Side-chain swaps in a nanobody directed at an SDR family oxidoreductase

The target, an SDR family oxidoreductase from Pseudomonadota, possibly one domain of it: MPTMRAQGRGQIINVSSWAGRFDSKAAGPAYMSAKHAVSAMARSLNMEEFRNGIRATALSPGEVATPIMNKRQVPPGPEQLERMLQTSDMEEAFAFLVSLSPRVCVNELVISPTANSAFK

The starting binder, a nanobody: QVQLVESGGGLVQAGGSLRLSCAASGFTISDSFLAWYRQAPGKEREWVAAIGSSPGFTRYADSVKGRFTISRDNAKNTVYLQMNSLKPEDTAVYYCNVLLSEGEYLLRSYWGQGTQVTVSA

In silico complex, binder last:
């Protein structure tokens, strides 16, 4: 927060998650609370810093296929991994955000796999 | 410790070419989302091109498509912007940028100092 503000660069992406925008029992309370706080910080930055031209986005992705998914929990199978968001999907979101005119602020960007495991 | 250093700018006549370099340290460019931006005098900084870690992921602003190519050399930890068919409208300070994770909760932008490109009519 203070470092990004001190740099004065105009665009901030706060990475939250599905659990940071919506409640999720599977995410556990500590993780969910931390991610909700990240989402709230983007909103607060926009309210406080808009006159300085700073734009903050709360980016809330669903499940992303990353190497960390293979470490501690039961790893997803190949079909499940294919249905998750991929790194390239996240990079499309980044490219969208950075390409916009400084006139435009995307306050929240919520993305998920079409086959969203949170919908069970 | 994250550092980006741009070079390769200069004065060139319209129709000419330049290659910009962005030498990175403190992180690995092969795992990163990097971009070039530019800022003309009196204008807001605008995005030009991006390169991601995903194979073949490159994106360009409409104003430079077909003329500019972003690439990287992982062995040198360096990103390039090849600029062909330059126009006076391409005159700007060009900045390299990377989005890096700061823990699990933030992506932060890091910027180089910029390199001046001047395209004369």
């Amino acid at each position: 927060m203070p470092t990004m503000r001190a740099q004065g660069r105009g665009q901030i992406i706060n990475v939250s998650s599905w659990a940071g925008r919506f409640d999720s029992k599977a995410a556990g309370p500590a993780y969910m609370s931390a991610k909700h706080a990240v989402s709230a910080m983007a909103r607060s930055l926009n309210m406080e810093e808009f006159r300085n031209g700073i734009r903050a986005t709360a980016l809330s992705p669903g499940e992303v296929a990353t190497p960390i998914m293979n470490k501690r929990q039961v790893p997803p199978g190949p079909e499940q991994l294919e249905r998750m968001l991929q790194t390239s999907d996240m990079e499309e979101a980044f490219a969208f955000l950075v390409s916009l005119s400084p006139r435009v602020c995307v306050n929240e960007l919520v993305i998920s796999p079409t086959a969203n495991s949170a919908f069970k | 410790q994250v550092q980006l250093v741009e070079s390769g700018g200069g004065l060139v006549q319209a129709g000419g070419s330049l290659r910009l370099s962005c030498a990175a340290s403190g992180f690995t460019i092969s795992d990163s989302f990097l971009a070039w931006y530019r800022q003309a005098p009196g204008k807001e900084r605008e995005w030009v091109a991006a390169i991601g870690s995903s194979p073949g992921f490159t994106r360009y602003a409409d104003s430079v498509k077909g003329r500019f190519t972003i690439s990287r050399d992982n062995a040198k930890n360096t990103v390039y912007l090849q600029m062909n068919s330059l126009k006076p409208e391409d005159t700007a300070v060009y900045y390299c940028n990377v989005l890096l994770s700061e823990g699990e909760y933030l992506l932060r932008s890091y910027w180089g100092q910029g390199t001046q490109v001047t395209v004369s009519a």

The site on the target combines a strand running from Gly10 to Val15, a helical face bearing Glu91, Glu92, Phe94, Ala95 and Val98, and nearby residues including Met4, Lys35 and Val38. The binder's CDR3 lies along the strand, while CDR1 and CDR2 meet the helix. Numbering is sequential along each chain, not by an antibody scheme.

None of these binders has been made or assayed; structures and binding effects alike are computed. Each variant is built from and compared with the reference, the best design so far. Swapped residues belong to the binder, and the residues they touch belong to the target.

1. The first variant has valine in place of Leu99 and glutamate in place of Tyr105, both in CDR3. Leu99 rests on Phe94; Tyr105 pairs its backbone with Val15 and touches Ala34, Lys35 and Val38. At first pass, the swaps seem to hurt predicted binding badly. No reliable bound arrangement emerges. Lost nonpolar contact could be responsible, at either position.

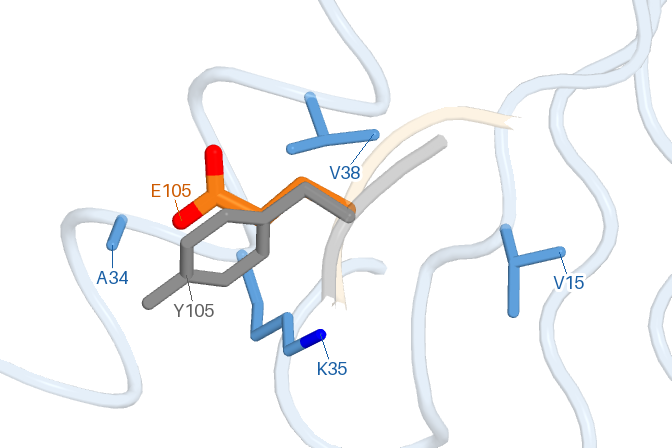
Glutamate in place of Tyr105 near Val15, Ala34, Lys35 and Val38, with the old side chain gray, the new one orange and target residues blue. Throughout, dashed lines are the polar contacts of just the one model drawn; some don't hold up in repeat predictions, and the text doesn't count them.

2. Methionine in place of Phe57, whose CDR2 ring lies against Glu91 and Glu92, accompanies valine in place of Leu99, the neighbor of Phe94. With these in place, the binder is predicted to bind far worse. Again the model cannot place it with confidence. Suspicion falls on the shared valine, though neither variant isolates it.

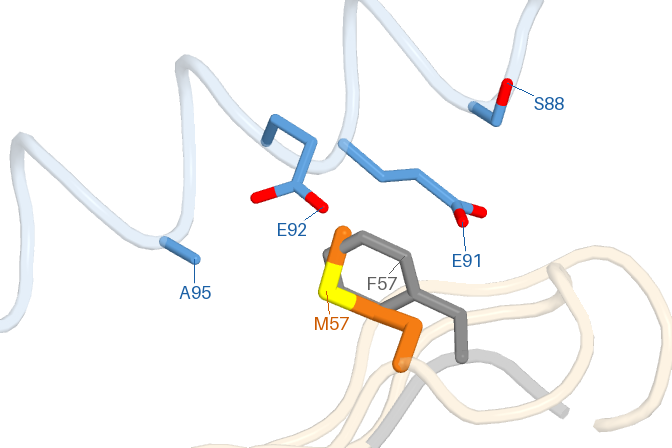
Methionine in place of Phe57, near Ser88, Glu91, Glu92 and Ala95.

3. This variant has aspartate in place of Ser109, a CDR3 residue that only grazes Gln7 and Gln11. The swap appears to improve predicted binding, and the variant becomes the reference. Asp109 meets Gly10 and Gln11 and hydrogen-bonds to the Gln11 backbone through both main chain and side chain, probably securing this end of the strand pairing. The binder's Glu44 also gains a hydrogen bond to Ser101 and a salt bridge with Arg103, while its Glu104 lets go of Lys35.

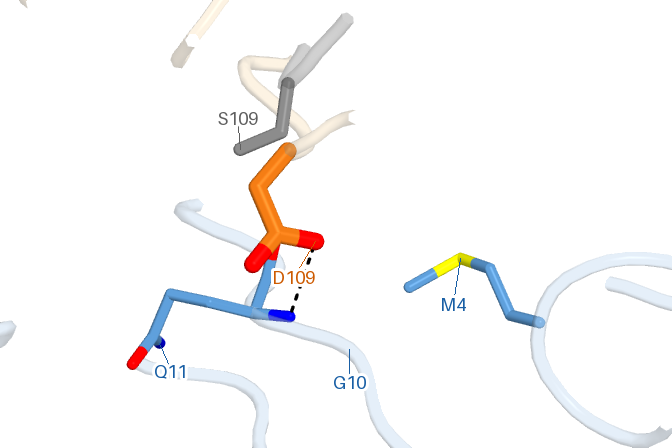
Aspartate in place of Ser109, near Met4, Gly10 and Gln11.

4. Tyrosine goes in place of Leu99, which now sits against Ile13 and Phe94. On a first reading, this seems to hurt modelled binding. Tyr99 hydrogen-bonds to Gln11 and touches Ile13 and Val98, but leaves Phe94. The new polar bond apparently does not repay the loss of leucine's fit between two hydrophobic side chains.

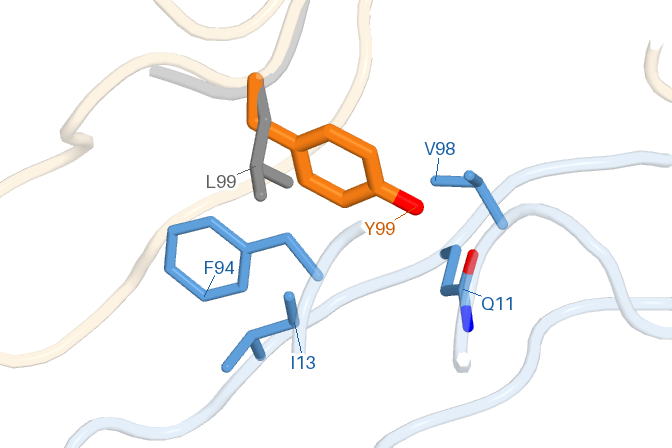
Tyrosine in place of Leu99, near Gln11, Ile13, Phe94 and Val98.

5. Alanine in place of Phe33 comes with threonine in place of Gly52. Phe33, in CDR1, covers Glu91, Phe94, Ala95 and Val98; Gly52, in CDR2, brushes Glu91. So altered, the binder is expected to bind far worse. No dependable complex is found. Alanine may leave a cavity and threonine may crowd a tight spot, but their shares cannot be separated.

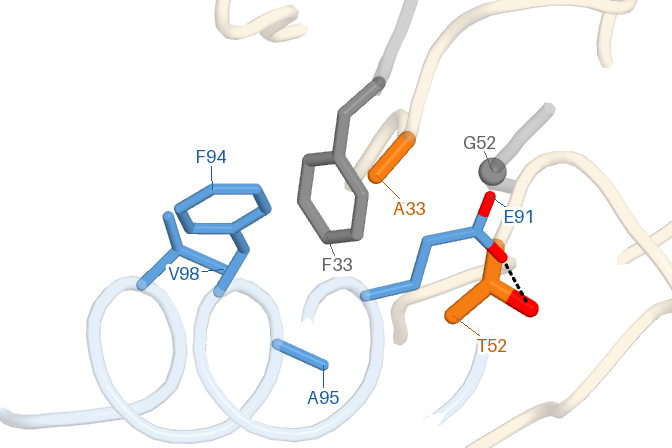
Alanine in place of Phe33 and threonine in place of Gly52, near Glu91, Phe94, Ala95 and Val98.

6. This variant has lysine in place of Arg59, the CDR2 salt-bridge partner of Glu92, and serine in place of Leu107. That CDR3 leucine pairs its backbone with Ile13 and nestles among Ile13, Val15 and Phe94. The swaps appear to impair predicted binding. Lys59 keeps the salt bridge, whereas Ser107 loses both the backbone bond and the packing. A small polar residue on a hydrophobic patch is the likelier cause, although it is not tested alone.

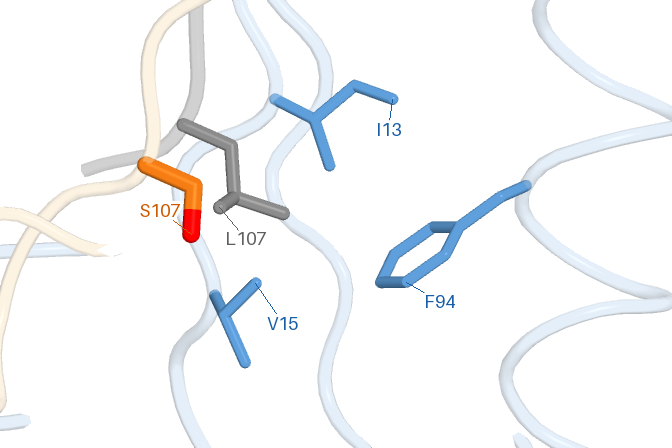
Serine in place of Leu107, near Ile13, Val15 and Phe94.

7. Leucine goes in place of Phe33, the ring spanning Glu91, Phe94, Ala95 and Val98. A first look suggests that the swap is about neutral for predicted binding, and the reference stays. Leu33 holds only Phe94 and Val98, and the binder's Ser54 loses Ser88. Covering those two hydrophobic residues may be most of what this position needs to do.

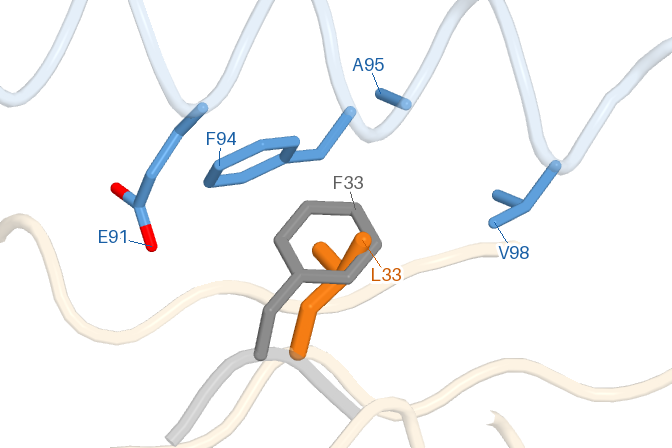
Leucine in place of Phe33, near Glu91, Phe94, Ala95 and Val98.

8. Methionine in place of Phe33, on the same helical patch, is paired with glutamate in place of Asp109, which contacts Gly10 and Gln11. With both in place, the binder is predicted to bind worse. Met33 misses Val98, as does the binder's Trp47, and Glu109 keeps the Gln11 bonds but leaves Gly10. Either longer, more flexible side chain may fit less snugly.

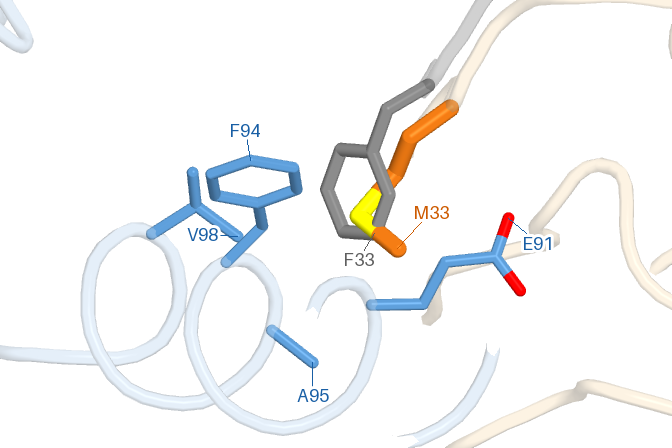
Methionine in place of Phe33, near Glu91, Phe94, Ala95 and Val98.

9. Glycine goes in place of Tyr105, which pairs with Val15 and leans on Lys35 and Val38. This appears to impair computed binding. The backbone bond survives, but both side-chain contacts vanish. Their loss, perhaps with glycine's added flexibility, probably accounts for the decline.

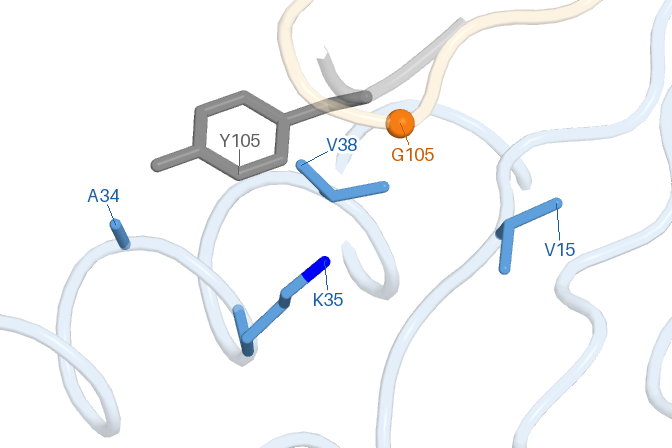
Glycine in place of Tyr105, near Val15, Ala34, Lys35 and Val38.

10. This variant has valine in place of Leu107, which touches Ile13, Val15 and Phe94. At first pass, predicted binding seems essentially unchanged, and the swap is not kept. Val107 no longer reaches Val15 or Phe94 but, unlike serine, retains the backbone bond and packing with Ile13. A nonpolar side chain suited to a strand seems sufficient.

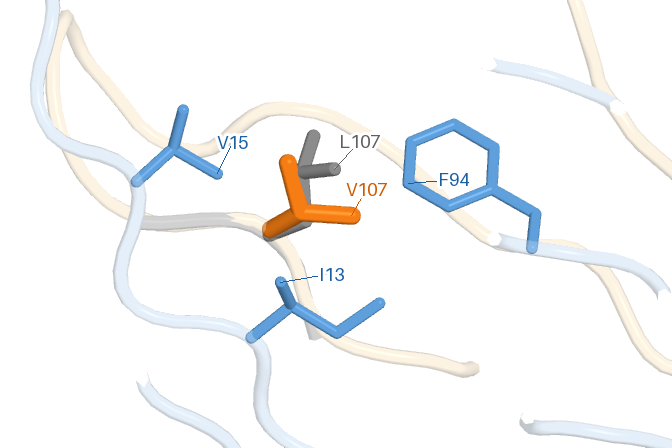
Valine in place of Leu107, near Ile13, Val15 and Phe94.

11. Asparagine in place of Tyr105, beside Val15, Lys35 and Val38, comes with valine in place of Arg108, which rests on Met4. With these swaps, the binder is expected to bind better, and both enter the reference. Asn105 keeps the Val15 pairing and the Val38 contact and adds a hydrogen bond to Lys35. Val108 still touches Met4. The new bond may help, as may valine's preference for strands; neither can claim the gain alone.

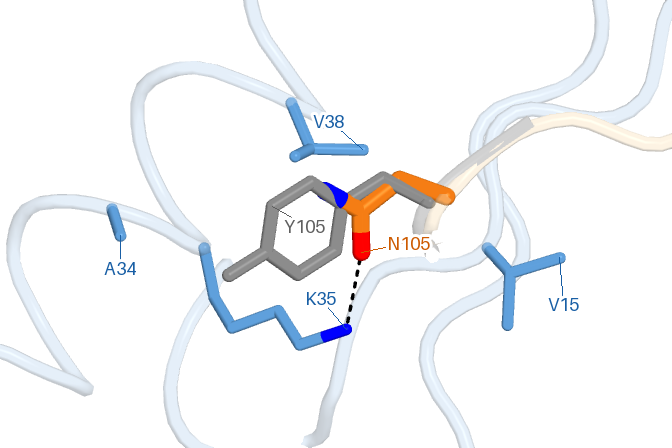
Asparagine in place of Tyr105, near Val15, Ala34, Lys35 and Val38.

12. Alanine goes in place of Leu100 and proline in place of Glu104, two CDR3 positions with no lasting hold on the target. The pair appears to improve predicted binding and is carried forward. Neither new residue gains a steady contact, and the binder's Leu106 loses Asn14, so the contacts do not explain the result. Proline might steady the loop, but that is conjecture.

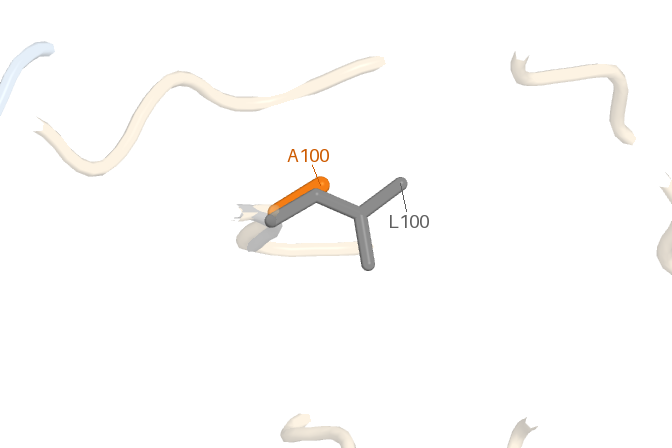
Alanine in place of Leu100, with no target residue close enough to be drawn.

13. This variant has asparagine in place of Gly52, which skims Glu91. On a first reading, the swap seems to hurt modelled binding severely. Asn52 presses on Glu91, while the binder's Ser53 loses its backbone bond to that residue and Phe33 loses touch with it. There is probably little room for a side chain here, which also fits the variant carrying threonine.

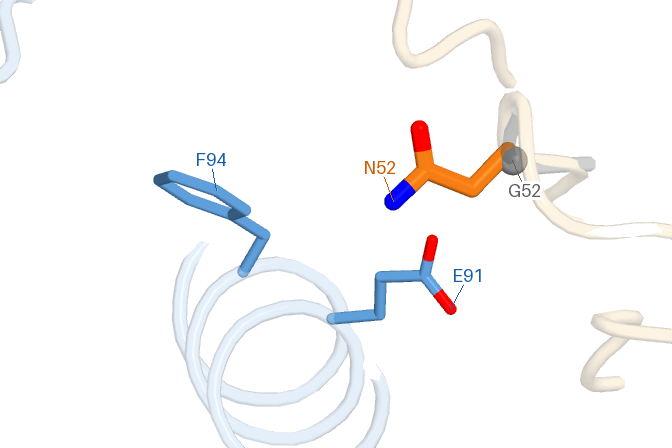
Asparagine in place of Gly52, near Glu91 and Phe94.

14. Methionine in place of Leu34, a CDR1 residue without steady target contact, accompanies proline in place of Val108, which touches Met4. With both in place, the binder is predicted to bind far worse. Met34 makes no steady contact either, and Pro108 still meets Met4, but the binder's Asn105, Tyr37 and Glu44 lose hydrogen bonds to Val15, Val98 and Ser101, respectively. Proline may distort the paired strand, though an internal effect of methionine cannot be excluded.

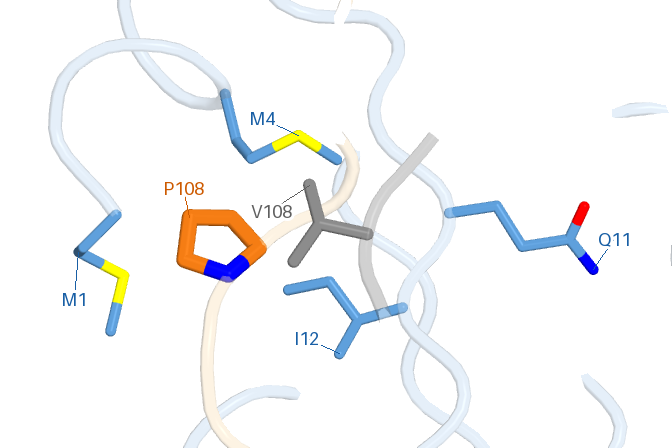
Proline in place of Val108, near Met1, Met4, Gln11 and Ile12.

15. Histidine goes in place of Phe57, which covers Glu91, Glu92 and Ala95, and serine in place of Arg59, the partner of Glu92. The swaps appear to impair predicted binding greatly. His57 touches Ser88 and hydrogen-bonds to Glu91, while Ser59 hardly reaches Ala95. Losing the ring's packing and the salt bridge together leaves Glu92 without either partner, a likely reason for the drop.

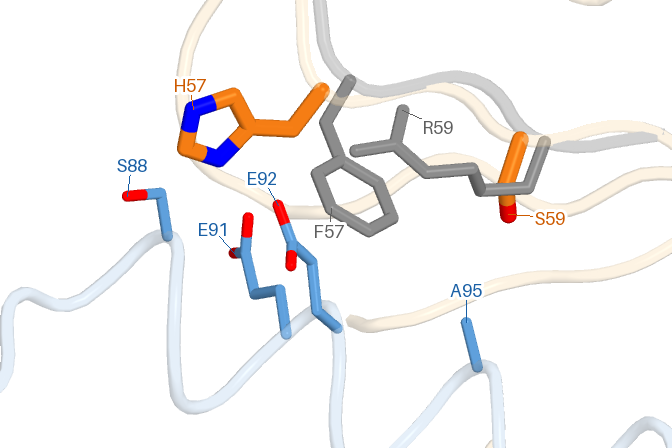
Histidine in place of Phe57 and serine in place of Arg59, near Ser88, Glu91, Glu92 and Ala95.

16. This variant has tyrosine in place of Phe33, over Glu91, Phe94, Ala95 and Val98, and asparagine in place of Asp109, beside Gly10 and Gln11. At first pass, the pair seems to hurt predicted binding badly. Tyr33 loses Glu91, Asn109 loses Gly10 and its side-chain bond to the Gln11 backbone, and the binder's Trp47 leaves Val98 and Ser99. The added hydroxyl may disturb the packing, or the missing carboxylate may matter.

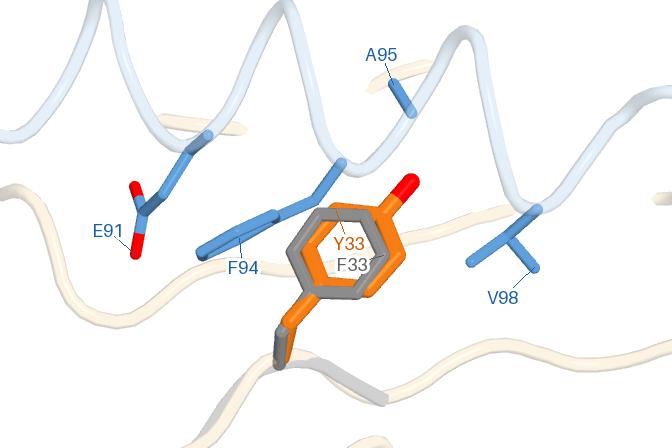
Tyrosine in place of Phe33, near Glu91, Phe94, Ala95 and Val98.

The best design is variant 12, which carries Ala100, Pro104, Asn105, Val108 and Asp109. Its interface is modelled with confidence, and it is predicted to bind far better than the starting nanobody.

Its sequence: QVQLVESGGGLVQAGGSLRLSCAASGFTISDSFLAWYRQAPGKEREWVAAIGSSPGFTRYADSVKGRFTISRDNAKNTVYLQMNSLKPEDTAVYYCNVLASEGPNLLVDYWGQGTQVTVSA

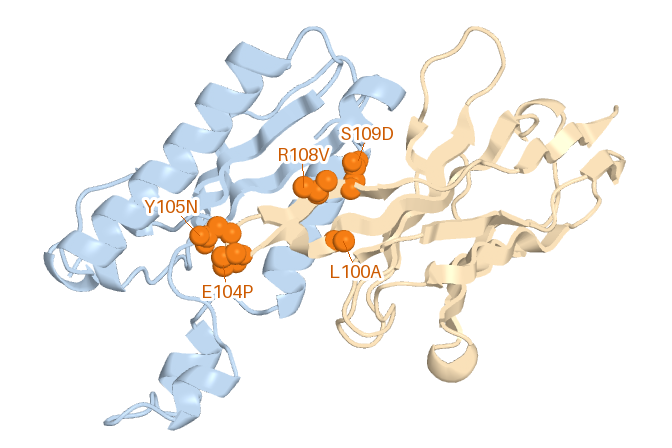
The whole final complex, with the target pale blue, the binder pale orange and the side chains that differ from the start as orange spheres.

The predictions favor a CDR3 that pairs with the target's strand, binder positions 105, 107 and 109 bonding to Val15, Ile13 and Gln11. They favor aspartate at 109, leucine or valine at 107, and a side chain at 105 that reaches Lys35 and Val38, with asparagine there and valine at 108 the best combination tried. Alanine at 100 and proline at 104 are favored together, for reasons that remain unclear.

Against the target's hydrophobic patch around Phe94, the predictions favor leucine at binder position 99 and phenylalanine or leucine at 33. Its acidic Glu91 and Glu92 are best met by the binder's Gly52, hydrogen-bonding Ser53 and Ser54, aromatic Phe57 and a positive charge at 59. They argue against glycine at 105, tyrosine at 99 and added bulk at 52. Valine at 99, serine at 107, proline at 108 and loss of the charge at 59 also look unfavorable, though each is seen only alongside another swap.